# Side-chain preferences of a minibinder against high molecular weight rubredoxin

The target is bacterial high molecular weight rubredoxin, possibly a single domain of it.

Target sequence: MDKTALHTLSYGVCIVSAGAVGRRNGQICNTVFQVTSEPATVAISINKLNLTHEILGMATHFSVSVLGEETPMTFIGRFGFRTGRDFDKMEGVGVRTGVSGCPVVTDNAVAFLECRLMSSFDCGTHTVFLGELEDAGILSGGAPMTYAYYHQVKKGKSPDRAPTFIGK

Starting minibinder: MTVDELVEAVVDLISGLFGETTEFENLIKNFVKKNGGDDKAADKMMDQVIEIGDANEGDEAKIKKSLKALFKAFQ

All structures and binding outcomes described here are computed predictions, and none has been measured.

## 1. G53→Y

Binder G53 lies in helix 3 and has no assignable contacts, since the starting design cannot be placed reliably on the target. With G53→Y, predicted binding improves greatly. Y53 rests against target M73 and K155, whose long side chains probably offer the ring a surface that glycine cannot cover. This variant becomes the reference, the design on which each round builds until a better one replaces it.

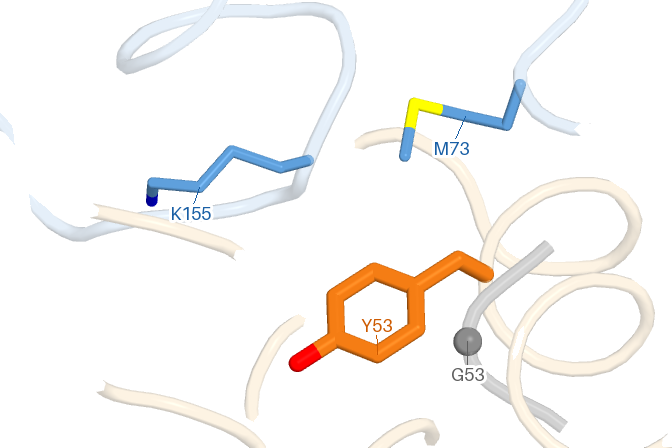
G53→Y beside target M73 and K155, with the old side chain gray, the new one orange and target residues blue. The close-ups each come from a single predicted structure, whose polar contacts are dashed; the text counts only contacts that most of the models share.

## 2. T21→L/F24→V/I63→R

Binder loop residue T21 shares a backbone hydrogen bond with target G80 and, like F24 in helix 2, contacts target F81. I63, in helix 4, grazes target K155. Together the mutations push modelled binding sharply downward. L21 keeps the threonine's contacts and R63 bonds to the target backbone at K154 and K155, but V24 scarcely reaches F81. Loss of the aromatic pairing is a plausible cause, though it is not isolated.

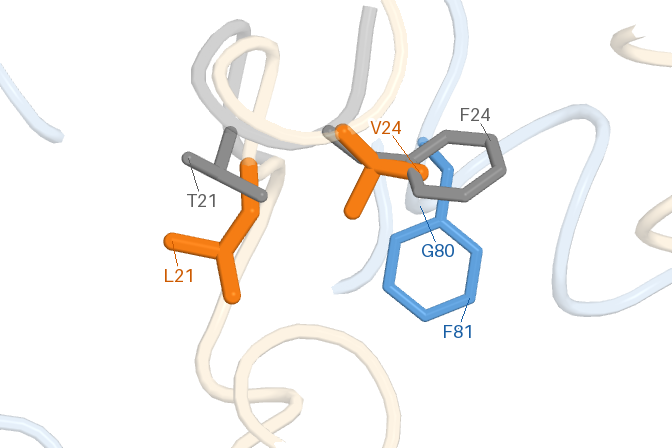
T21→L and F24→V with target G80 and F81.

## 3. F18→W

Binder F18, in the loop after helix 1, sits against target Y11, N30, T31, Y147 and I166. If the binder takes on F18→W, its engagement will likely be impaired. W18 finds no lasting contact, and neighbouring L17 loses its backbone hydrogen bond to target Y147. In this background, the larger ring appears not to settle into the site.

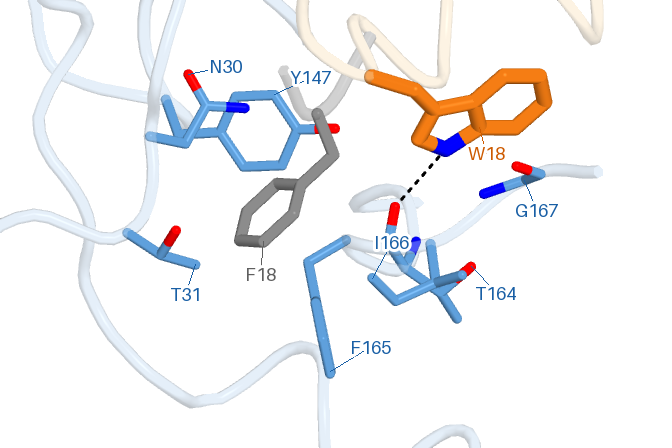
F18→W with target N30, T31, Y147 and I166.

## 4. I14→L/F18→V/D54→G

Binder I14, in helix 1, touches target F81 and has a backbone hydrogen bond with Y150, while F18 occupies the site around target Y11. D54, in helix 3, contacts target P72 and M73 and bonds to the M73 backbone. The computed effect is strongly unfavorable. The binder shifts position, and although L14 still meets F81, V18 and G54 make only glancing contact. Shrinking both side chains probably removes support from separate parts of the interface.

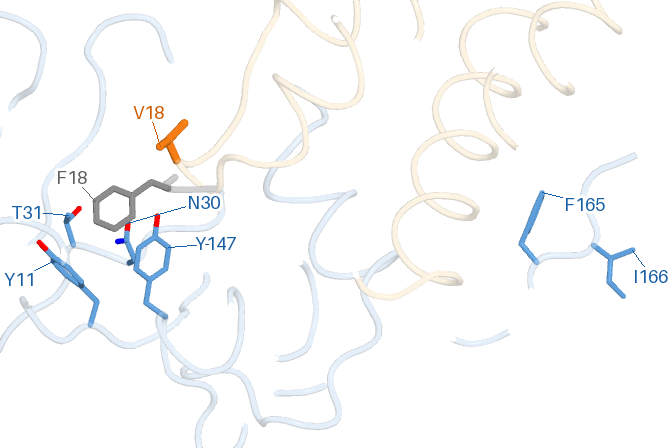
F18→V with target Y11, N30, T31 and Y147.

## 5. V11→R

Binder V11, in helix 1, has no persistent partner on the target. The V11→R variant's affinity is estimated to be close to that of the reference. R11 only brushes target G156 and K157, and binder D12 gains a salt bridge to K157 while T21 loses its packing against target F81. The position seems peripheral, and the mutation is not retained.

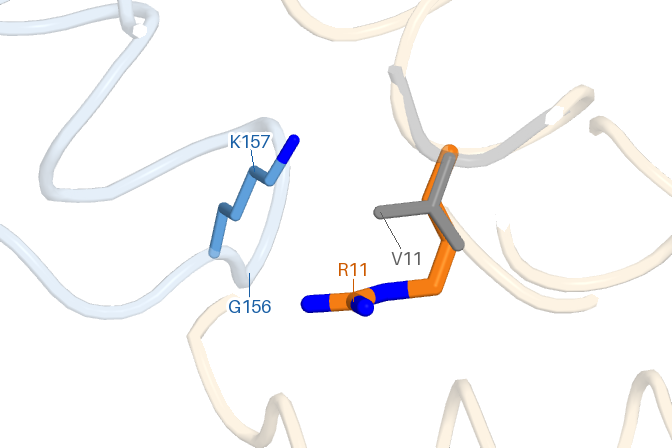
V11→R with target G156 and K157.

## 6. E25→Q/E57→W

Binder E25, in helix 2, forms a salt bridge with target R82 and a hydrogen bond to the T83 backbone. Loop residue E57 pairs with target K154. With E25→Q/E57→W, predicted binding becomes much worse. Q25 keeps the hydrogen bond and W57 lies against target M73 and K154, but both salt bridges disappear. The added packing apparently cannot replace charge pairing with these basic residues.

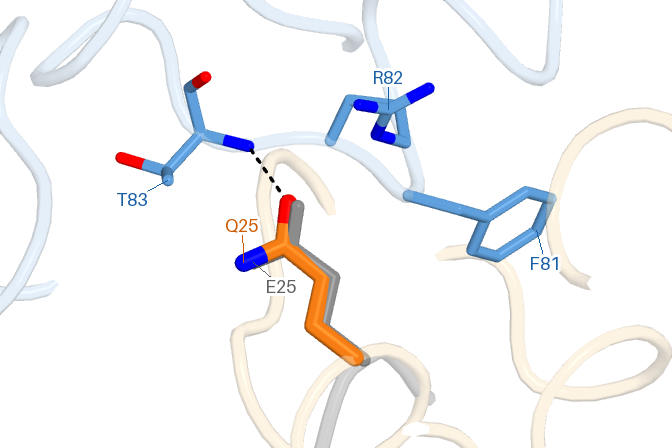
E25→Q with target F81, R82 and T83.

## 7. F18→V/E57→K

Binder F18 supplies the ring beside target Y11 and Y147, and E57 the negative charge opposite target K154. F18→V/E57→K moves expected binding downward. V18 merely skims target I28 and N30, and K57 has only a faint contact with target V153. Valine is probably too short for its site and lysine ill suited to a positive neighbour, but their contributions cannot be separated.

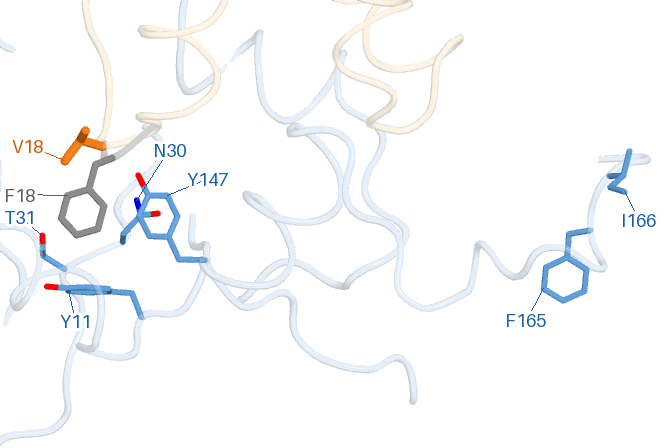
F18→V with target Y11, N30, Y147 and I166.

## 8. F24→G/E60→Q

Binder F24 leans on target F81. E60, in helix 4, shares a backbone hydrogen bond with target G156 and a salt bridge with R161. If the binder adopts both mutations, engagement is predicted to be severely impaired. No reliable bound arrangement remains, so any explanation rests on chemistry: glycine removes a ring and may destabilize helix 2, while glutamine removes a complementary charge.

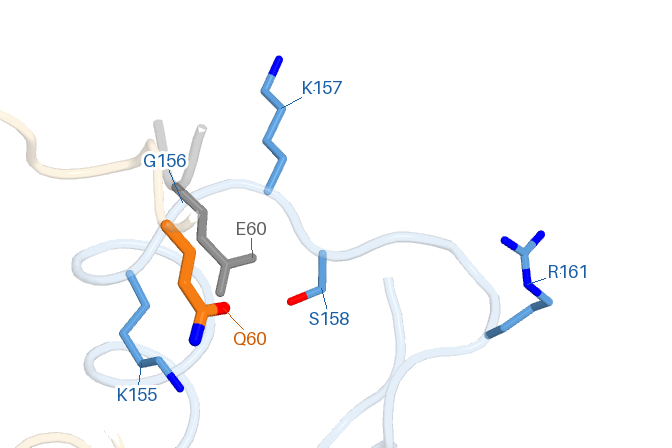
E60→Q with target G156, K157 and R161.

## 9. E20→L

Binder loop residue E20 contacts target Q27, shares a backbone hydrogen bond with I28 and forms a salt bridge with K89. The modelled effect of E20→L is highly unfavorable. L20 holds no stable contact, and binder L17 and T21 lose their backbone bonds to target Y147 and G80, respectively. This single mutation suggests that the glutamate helps position the whole loop.

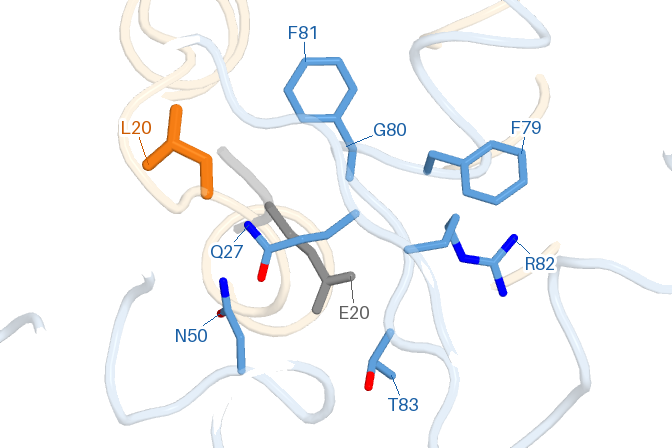
E20→L with target Q27, N50, G80 and F81.

## 10. I14→F/F24→A

Binder I14 and F24 contact target F81 from helices 1 and 2. The I14→F/F24→A variant's affinity is estimated to be far below that of the reference. Its placement is too uncertain to assign contacts. A ring added at position 14 apparently does not compensate for one removed at 24, and may itself cause crowding.

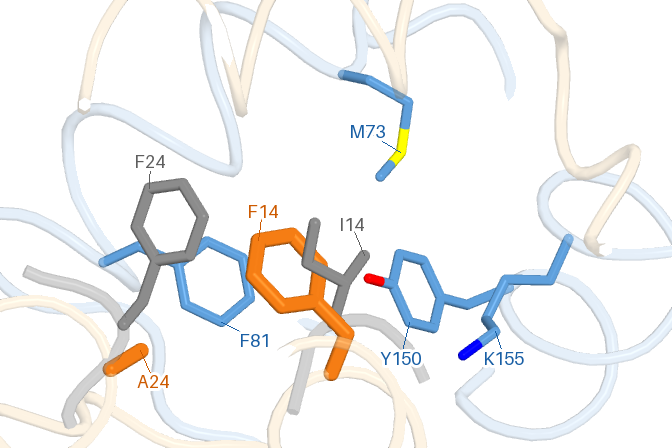
I14→F/F24→A with target M73, F81, Y150 and K155.

## 11. T21→H

Binder T21 sits against target F81, its backbone bonded to that of target G80. T21→H drives predicted binding steeply downward. H21 still touches F81, but the G80 bond is lost, as are the backbone bond from binder L17 to target Y147 and the contact of binder F18 with target Y11. The imidazole ring may displace the loop.

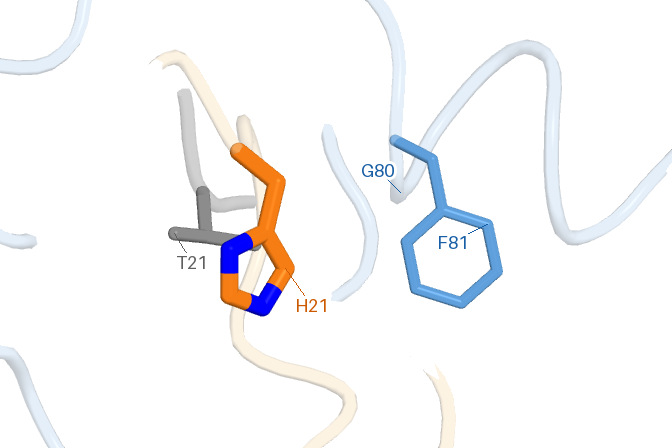
T21→H with target G80 and F81.

## 12. S15→K/F24→M/K64→D

Binder S15, in helix 1, has a backbone hydrogen bond with target H151 and touches K155. F24 meets target F81, and K64, in helix 4, lies near the similarly charged target R161. With these mutations, engagement will likely be much weaker. D64 has no steady partner, M24 retains contact with F81, and K15 keeps the serine's contacts but brings positive charge close to K155. That repulsion, the lost ring or both may outweigh any relief at position 64.

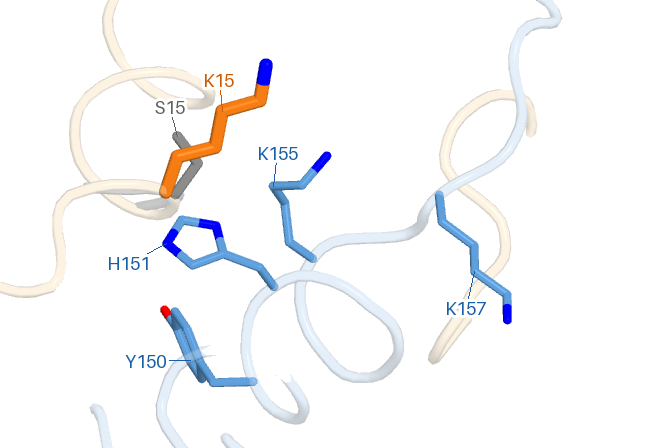
S15→K with target Y150, H151, K155 and K157.

## 13. S15→A/F18→W/I50→A

Binder S15 adjoins target H151 and K155, and F18 fills the site around target Y11. I50, in helix 3, contacts target M73, T74 and F81. The computed effect is favorable, and the variant becomes the reference. A15 preserves the serine's contacts, A50 gives up F81, and W18 now settles against target Y11, N30, T31 and Y147. Since F18→W alone is unfavorable in round 3, one or both alanines may let the binder accommodate the larger ring.

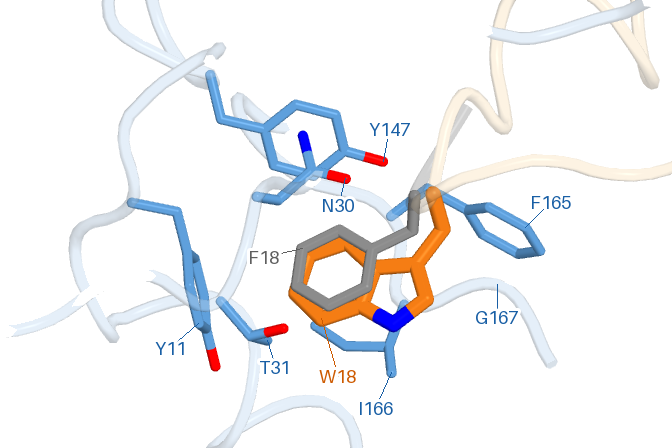
F18→W with target Y11, N30, T31 and Y147.

## 14. G16→F/D54→Y

Binder G16, at the end of helix 1, grazes target Y147 and F165. D54 contacts target P72 and hydrogen-bonds to the backbone of M73 and T74 and to the T74 side chain. With G16→F/D54→Y, modelled binding deteriorates greatly. No dependable complex emerges. Tyrosine probably cannot reproduce the way aspartate caps the start of this target helix, and a ring at position 16 may lack room.

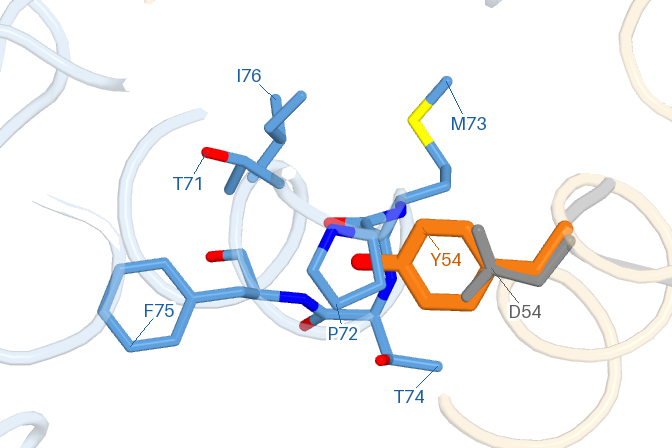
D54→Y, overlaid on the reference's pose, with target P72, M73 and T74.

## 15. W18→L

Binder W18 spans target Y11, N30, T31 and Y147. The W18→L variant's affinity is estimated to be lower than that of the reference. L18 keeps only a marginal contact with Y147, and binder G19 loses a backbone hydrogen bond with target N30. Hydrophobicity alone seems insufficient here, as the site appears to suit a broad, flat ring.

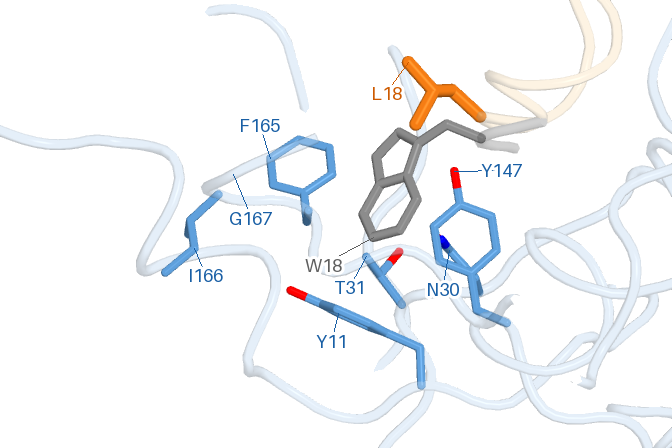
W18→L with target Y11, N30, T31 and Y147.

## 16. D47→E/A50→F

In binder helix 3, D47 lightly touches target T74 and R82, and A50 contacts target M73 and T74. If the binder takes on both mutations, its engagement is expected to be enhanced, and both are carried forward. E47 now packs against T74, while F50 extends across target M73, T74, G77 and F81. The ring plausibly fills space left open by the target glycine, although the longer acid may also contribute.

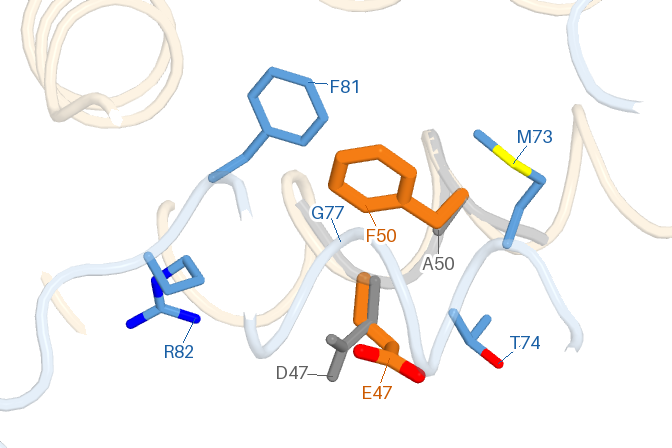
D47→E/A50→F with target M73, T74, G77, F81 and R82.

## 17. G16→S/G19→N/E25→K

Binder G16 brushes target Y147, loop residue G19 skims target Q27 through N30 and G80, and E25 engages target R82 and T83. The predicted effect is unfavorable. S16 gains a backbone hydrogen bond with Y147, but N19 and K25 make no lasting contact, and binder L17 and T21 lose their backbone bonds to the target. Charge reversal opposite R82 and the loss of flexible glycines are both plausible causes.

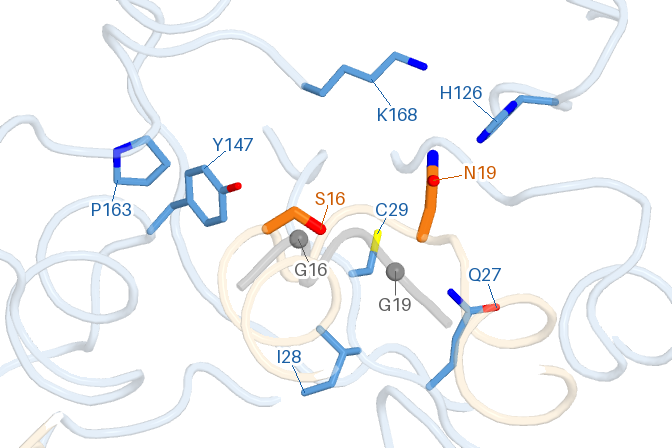
G16→S and G19→N with target Q27, I28, C29 and Y147.

## What the predictions favor

The best design is that of round 16. It differs from the start by S15→A/F18→W/D47→E/I50→F/G53→Y and is predicted to bind far better.

Final sequence: MTVDELVEAVVDLIAGLWGETTEFENLIKNFVKKNGGDDKAADKMMEQVFEIYDANEGDEAKIKKSLKALFKAFQ

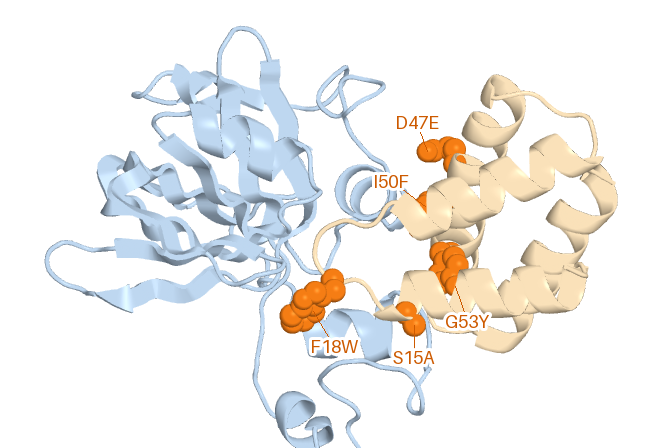
The final complex, with the target pale blue, the binder pale orange and side chains that differ from the start as orange spheres.

The predictions favor a binder that covers target M73 and F81 with aromatic side chains. Binder Y53 has the clearest individual support, while F24 and F50 are supported only by combined mutations. Position 18 also favors a ring, facing target Y11 and Y147: phenylalanine serves, and tryptophan fits once positions 15 and 50 are also changed. Around it, binder L17, E20 and T21 hold the loop against the target through packing, backbone hydrogen bonds and a salt bridge to target K89.

Further acids complete the modelled interface. Binder E25 and D43 pair with target R82, E57 with target K154 and D12 with target R161, while D54 bonds to the target backbone at M73 and T74.

The predictions disfavor leucine at binder position 18 or 20 and histidine at 21. On the less direct evidence of combined mutations, they also disfavor valine at 18, removing the ring at 24, replacing the acids at 25, 54 or 57, and placing positive charge at 15, beside target K155.